The target is small ribosomal subunit protein bS6 from Fusobacteriales.

Target sequence: MRKYEIMYIINPTVLEEGREELVNQVNALLTSNGATIAKTEKWGERKLAYPIDKKKSGFYVLTTFEIDGTKLAEVESKLNIMESVMRYIVVKQD

Starting minibinder sequence: QKPYDMIFKLAYKRAKQIIKGFKKPEAIKELKKLKDEFVENLAVDEETMTPFYNEMIKVVEKELQ

Predicted complex (target, then binder):
């Protein structure tokens, strides 16, 4: 079990209720792969340095969790098909 | 400015792991990869990430002989 952070950007066209659901879906994806969620921080809508999918802003979320690192490939494969997640990065904590 | 503060916090965490976990040639390669990933995946401009990368390269040159 190792500690990780994921930052992901939600499409700004997703309304507040849809954003809450999407955050819950990402956390459920993590826990279904054996993760323990430490915290989730909703940083809100932020201007992008360059457009993604013709959008000039995105809703940033930071989630800190612990998972067996061998499960990250499955998590990322599922994140890649979540249409409303425009981008994400997973960073290993020490 | 707030998104960049949090993004740099993440970048520094990863950079520290790279510096501790790799020999000099691989550390430089991984730090360039880190910069490119943050630019592409977190929509951070390259002008913002280049000074961070240059700072980390200086640390590598000093510490990893």
């Amino acid at each position: 079990m190792r500690k990780y952070e994921i930052m992901y950007i939600i499409n700004p066209t997703v309304l507040e209720e849809g954003r809450e659901e999407l955050v819950n879906q990402v956390n459920a994806l993590l826990t279904s792969n054996g993760a323990t969620i430490a915290k989730t921080e909703k940083w809100g809508e932020r201007k992008l340095a360059y457009p993604i999918d013709k959008k000039k802003s995105g809703f940033y979320v930071l989630t800190t969790f612990e998972i067996d690192g061998t499960k990250l490939a499955e998590v990322e494969s599922k994140l890649n098909i979540m249409e409303s997640v425009m981008r994400y990065i997973v960073v290993k904590q020490d | 400015q707030k998104p960049y503060d949090m993004i740099f916090k993440l970048a520094y965490k990863r950079a520290k792991q790279i510096i501790k976990g790799f020999k000099k040639p691989e550390a430089i390669k991984e730090l360039k990869k880190l910069k490119d990933e943050f630019v592409e995946n977190l929509a951070v401009d390259e002008e913002t990430m280049t000074p961070f990368y240059n700072e980390m390269i200086k640390v590598v040159e000093k510490e990893l002989q």

All structures and outcomes here are computational predictions, and none has been measured in an assay.

## Mutant 1: L10M/Q17E/V39W/A43W

If L10M/Q17E/V39W/A43W is introduced into the binder, binding is predicted to weaken. In the starting design, binder Leu10 rests against target Glu5, Met7, Leu62 and Val91, and binder Ala43 against target Leu48, Tyr50 and Ile52. The mutant cannot be placed reliably. Tryptophan may be too large for the alanine's site, but no one mutation can be blamed.

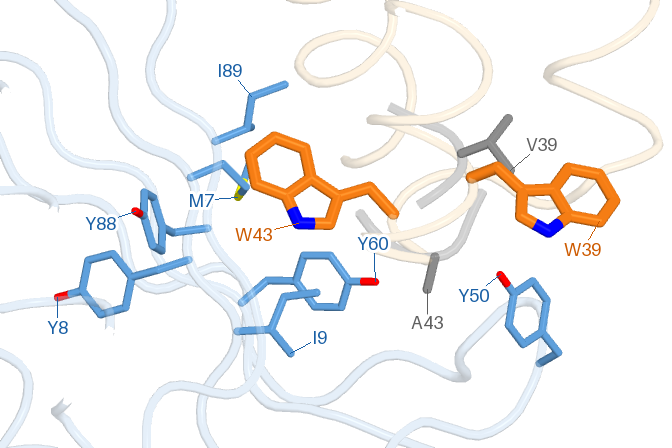
A43W and V39W near target Ile9, Tyr50 and Tyr60, with old side chains gray, new ones orange and target residues blue. In every panel, a dashed line is a polar contact in that particular model; some don't hold up in repeat predictions, and the text doesn't count them.

## Mutant 2: M6V/R14V

The M6V/R14V substitutions are neutral with respect to predicted affinity. In the binder's first helix, Val6 keeps methionine's contacts with target Met7 and Trp43 but no longer reaches Leu62. Binder Val14 settles against target Val91, which the arginine only grazes. Gains and losses may cancel, and the starting design is kept.

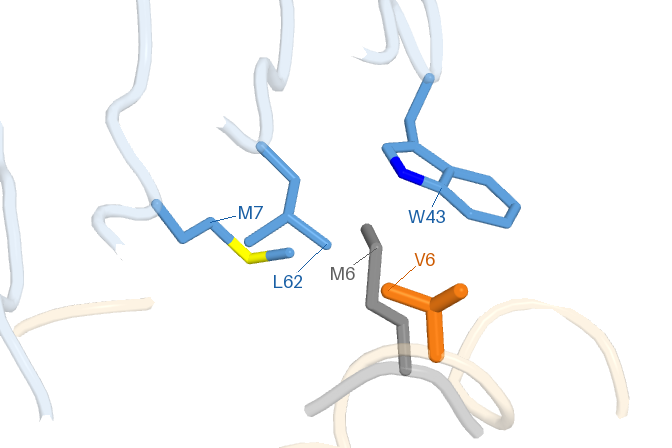
M6V beside target Met7, Trp43 and Leu62.

## Mutant 3: F38V/L42W/A43M/D45I

The F38V/L42W/A43M/D45I mutant's modelled grip on the target is looser than before. In the unmutated second helix, binder Phe38 and Leu42 both cover target Ile89, and the leucine also meets target Met7. Shrinking one while enlarging the other could spoil this hydrophobic fit, although no dependable structure emerges and the two loop mutations may also contribute.

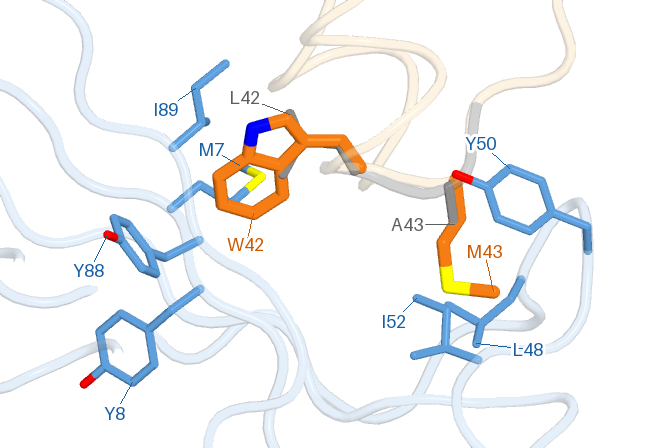
A43M and L42W overlaid on the earlier design's pose, near target Met7, Leu48, Tyr50 and Ile89.

## Mutant 4: K13Y/E37R/E40W/L42Y

Carrying K13Y/E37R/E40W/L42Y, the binder is expected to bind worse than the best design so far. The mutations remove the charge that lets binder Lys13 form a salt bridge with target Glu5, and again put an aromatic ring in place of binder Leu42. Either could be costly, but the mutant's position is too uncertain to tell.

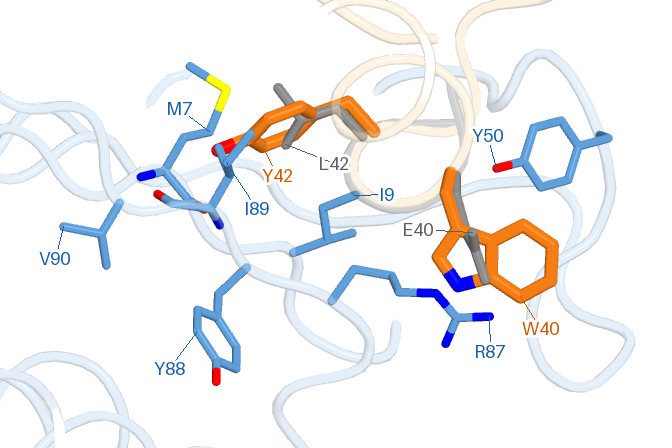
L42Y and E40W overlaid on the earlier design's pose, near target Met7, Tyr50, Arg87 and Ile89.

## Mutant 5: K2S/K13N/Q17N/E40Y

If K2S/K13N/Q17N/E40Y is introduced, predicted binding stays about the same. Binder Asn13 hydrogen-bonds to target Glu5, while binder Lys9 takes over the salt bridge, perhaps compensating for the lost lysine. Binder Asn17 trades packing against target Lys92 for a hydrogen bond to its backbone. The mutant is not carried forward.

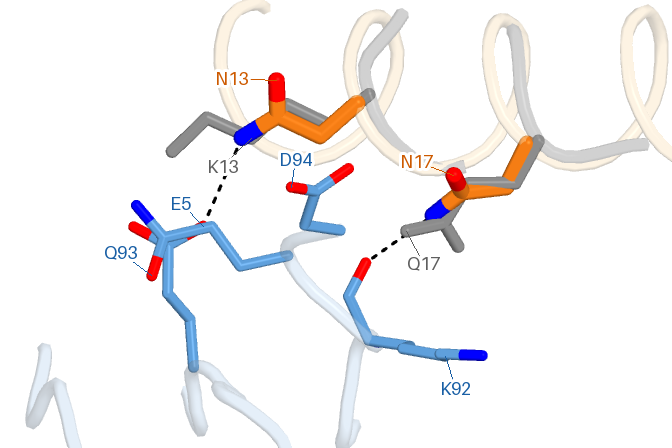
K13N and Q17N with target Glu5, Lys92, Gln93 and Asp94.

## Mutant 6: L42Y

The L42Y substitution reduces predicted affinity for the target. Binder Leu42 lies against target Met7 and Ile89, with its backbone hydrogen-bonded to target Tyr60. With tyrosine, no trustworthy binding arrangement is found. Because this mutation stands alone, it suggests that the site suits an aliphatic side chain better than a larger ring with a polar tip.

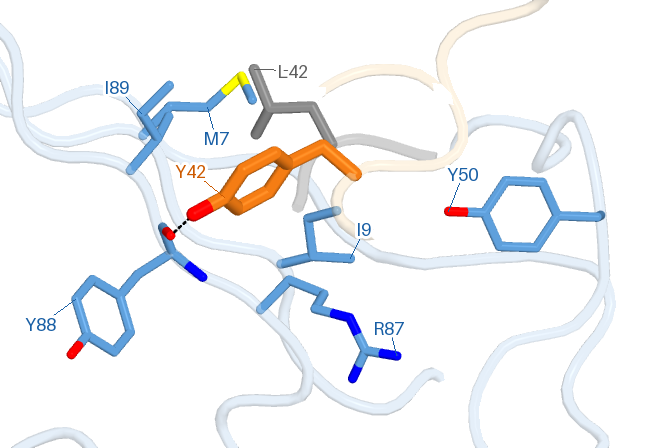
L42Y among target Met7, Ile9, Tyr50 and Ile89.

## Mutant 7: P3L

The P3L mutant's computed grip is far tighter than before. Near the start of the first helix, binder Pro3 contacts only target Arg46, whereas leucine also reaches target Met7, Trp43 and Tyr60. The longer side chain probably buries nonpolar surface that proline leaves uncovered. This mutant becomes the best design so far.

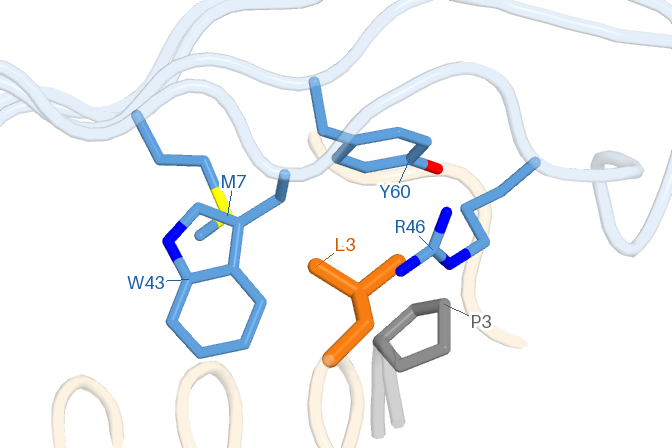
P3L with target Met7, Trp43, Arg46 and Tyr60.

## Mutant 8: A43Y

Carrying A43Y, the binder is predicted to bind far worse than the best design so far. In the loop after the second helix, binder Tyr43 keeps alanine's contacts with target Leu48, Ala49 and Tyr50, adds target Ile9 and Ile52, and hydrogen-bonds to target Arg87. These contacts do not explain the loss, though fitting in the ring may strain the loop.

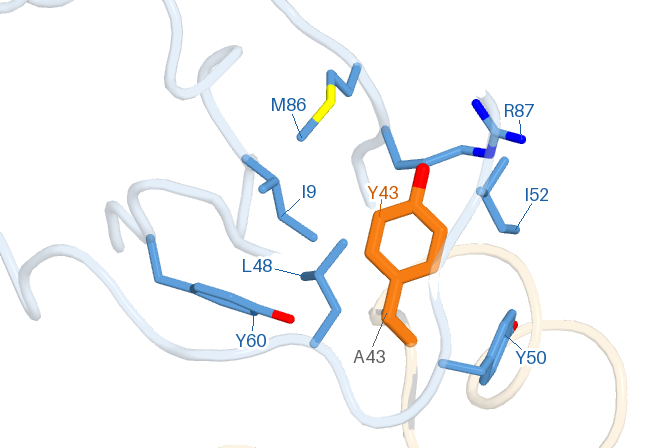
A43Y among target Ile9, Leu48, Tyr50, Ile52 and Arg87.

## Mutant 9: L3F/V44S

If L3F/V44S is introduced, binding is expected to weaken greatly. Binder Phe3 still meets target Trp43, Arg46 and Tyr60 but loses Met7, while binder residue 44 only skims the target in either form. A flat ring may fit less well than branched leucine, although the two mutations are not tested separately.

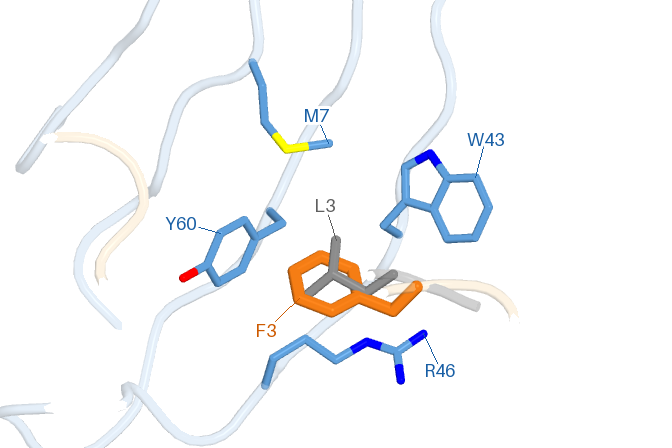
L3F beside target Met7, Trp43, Arg46 and Tyr60.

## Mutant 10: E40Y/A43P

The E40Y/A43P substitutions enhance predicted affinity. Binder Tyr40 gives up a backbone hydrogen bond to target Tyr50 but lies against target Arg87 and hydrogen-bonds to it. Binder Pro43 loses alanine's backbone bond to target Ala49, yet touches target Ile52 as well as Leu48 and Tyr50. Proline may stiffen the loop while adding little bulk, but the credit belongs to the pair, and both are carried forward.

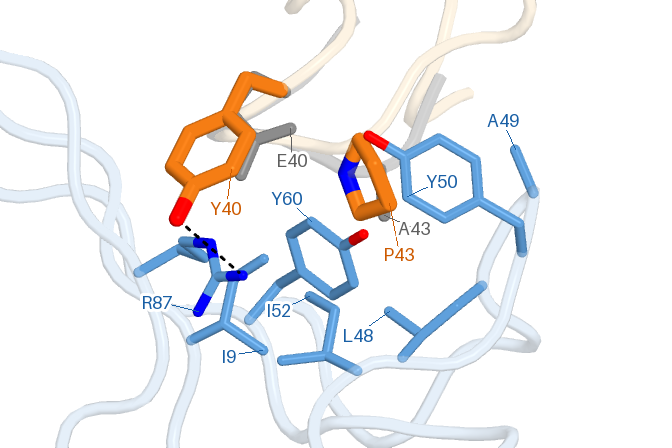
A43P and E40Y with target Leu48, Ala49, Tyr50, Ile52 and Arg87.

## Mutant 11: Q1F/K2N/L10E/V44L

The Q1F/K2N/L10E/V44L mutant's predicted grip is far looser than before. Of the replaced binder residues, only Leu10 is firmly engaged, against target Glu5, Met7 and Val91. Glutamate would bring a negative charge onto nonpolar surface beside another acid. That is a plausible cause, but there is no reliable model of the complex to support it.

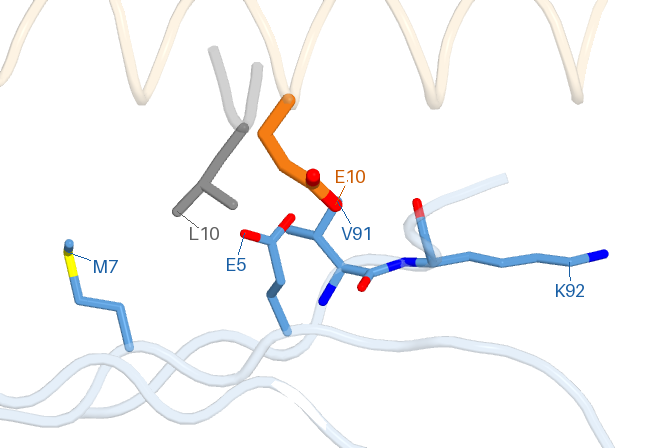
L10E overlaid on the earlier design's pose, near target Glu5, Met7, Val91 and Lys92.

## Mutant 12: Q17N/D45A

Carrying Q17N/D45A, the binder is computed to bind far worse than the best design so far. The shorter binder Asn17 loses glutamine's hydrogen bond to the backbone of target Asp94. Binder residue 45 makes only glancing contact either way, but nearby Val39 and Leu42 lose their backbone bonds to target Tyr50 and Tyr60. The aspartate may therefore help shape this part of the binder.

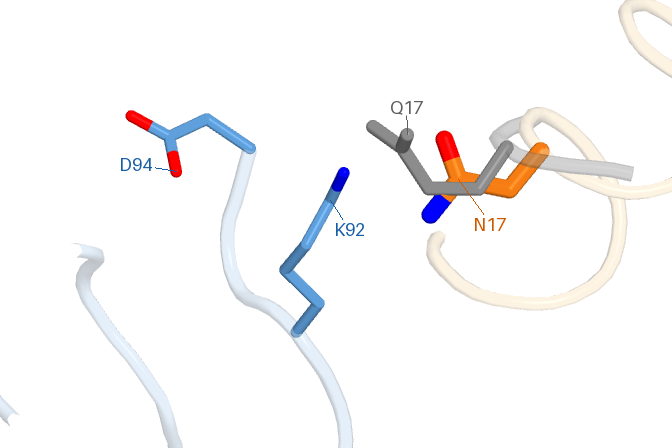
Q17N near target Lys92 and Asp94.

## Mutant 13: K33V

If K33V is introduced, modelled binding stays about the same. Binder position 33, in the second helix, makes no lasting contact with the target as lysine or valine, which probably explains the indifference. Lysine is retained.

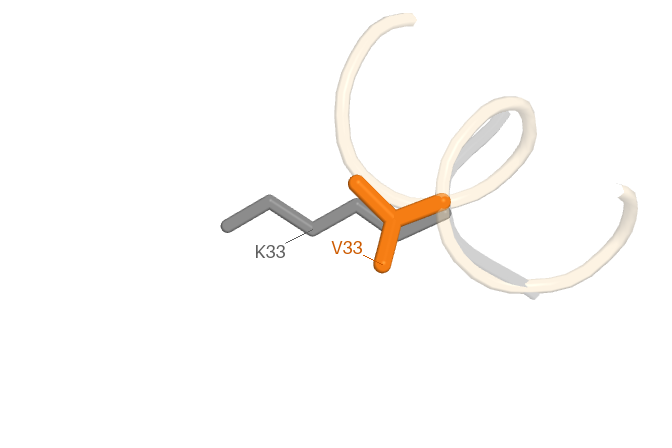
K33V, with no target residue close enough to be drawn.

## Mutant 14: Q1S/L3V/Y4I/R14D

The Q1S/L3V/Y4I/R14D substitutions sharply reduce predicted affinity. Beforehand, binder Leu3 contacts target Met7, Arg46 and Tyr60, while binder Arg14 lies on target Ile89 and hydrogen-bonds to the backbone of target Val90. Both replacements are shorter, and aspartate also reverses the charge. Lost reach may matter, though the mutant's placement is unresolved.

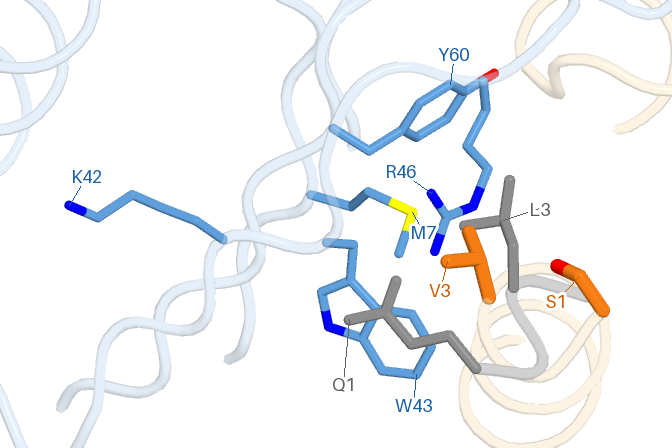
L3V and Q1S overlaid on the earlier design's pose, near target Met7, Trp43, Arg46 and Tyr60.

## Mutant 15: K9R

The K9R mutant's predicted grip is about as tight as before. Binder Lys9 has no steady partner, whereas arginine forms a salt bridge with target Glu5. The bridge may add little because binder Lys13 already pairs with that glutamate. The best design so far is unchanged.

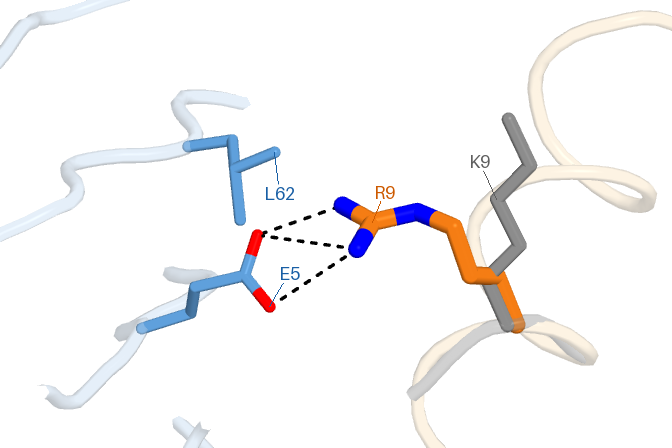
K9R with target Glu5 and Leu62.

## Mutant 16: K2S/M6T/K9R/Q17N

Carrying K2S/M6T/K9R/Q17N, the binder is predicted to bind better than the best design so far. Binder Arg9 takes over from Lys13 in the salt bridge to target Glu5, and binder Asn17 hydrogen-bonds to target Asp94, replacing glutamine's bond to that residue's backbone. Binder Thr6 keeps target Met7 and Trp43 but releases Leu62, and binder Ser2 remains peripheral. K9R alone is neutral, so the gain seems to need at least one of the others. All four are carried forward.

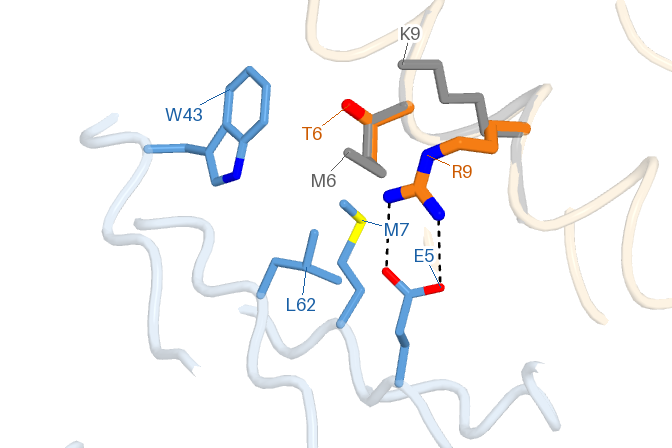
M6T and K9R with target Glu5, Met7, Trp43 and Leu62.

## Mutant 17: N54E

If N54E is introduced, binding is expected to stay about the same. Binder position 54 lies in the third helix and engages the target with neither side chain, so the new charge is probably too remote to matter. Asparagine stays.

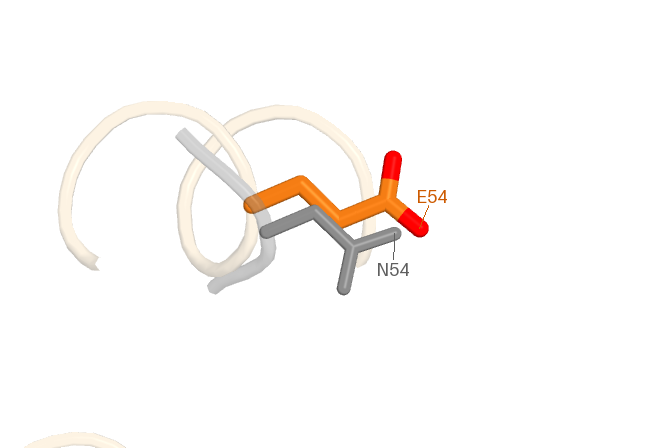
N54E, with no target residue near enough to show.

## Mutant 18: Q1I/L10F/N41D/L42Y

The Q1I/L10F/N41D/L42Y substitutions greatly reduce predicted affinity. Binder Leu10 and Leu42, both touching target Met7, become aromatic, and binder Asn41, which rests on target Arg87, becomes acidic. No convincing complex results. L42Y is unfavorable alone in the starting design and likely contributes here, but the other mutations may add to the loss.

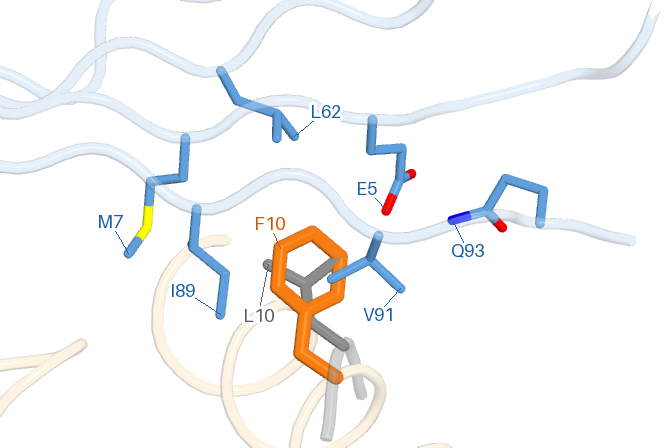
L10F among target Glu5, Met7, Leu62 and Val91.

## The resulting design

The best design overall is mutant 16, which carries K2S/P3L/M6T/K9R/Q17N/E40Y/A43P relative to the starting design and is predicted to bind far better than it, with a confidently modelled interface.

Final sequence: QSLYDTIFRLAYKRAKNIIKGFKKPEAIKELKKLKDEFVYNLPVDEETMTPFYNEMIKVVEKELQ

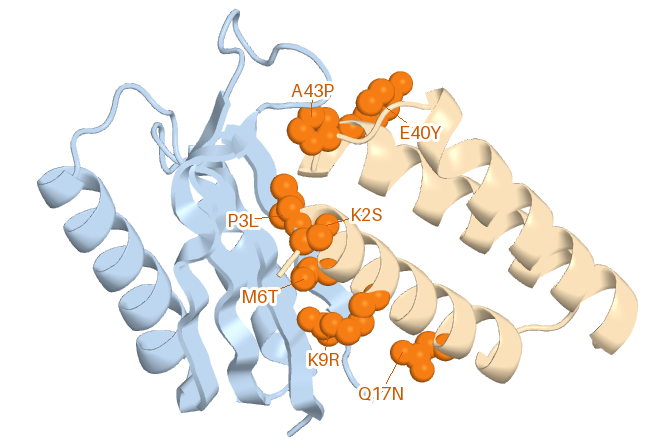
The whole final complex, with the target pale blue, the binder pale orange and side chains that differ from the start as orange spheres.

The predictions favor a binder that covers the target's nonpolar strand surface around Met7 with aliphatic side chains. Leucine at binder position 3 gives the clearest single gain, and binder Leu10 and Leu42, with Phe38, extend the cover to target Val91 and Ile89. Binder position 6 accepts the smaller threonine or valine in the combinations tried. Compact binder Pro43 against target Leu48, Tyr50 and Ile52 is favored together with binder Tyr40 beside target Arg87.

Polar contacts line the edge: binder Arg9 pairs with target Glu5, and binder Lys13, Arg14 and Asn17 hydrogen-bond to target Gln93, Val90 and Asp94, respectively, although none is shown to help on its own. The predictions argue against tyrosine at binder positions 42 and 43. Less directly, through combined mutations, they also disfavor other bulky residues there, phenylalanine or valine at position 3, and an acid or aromatic ring at position 10.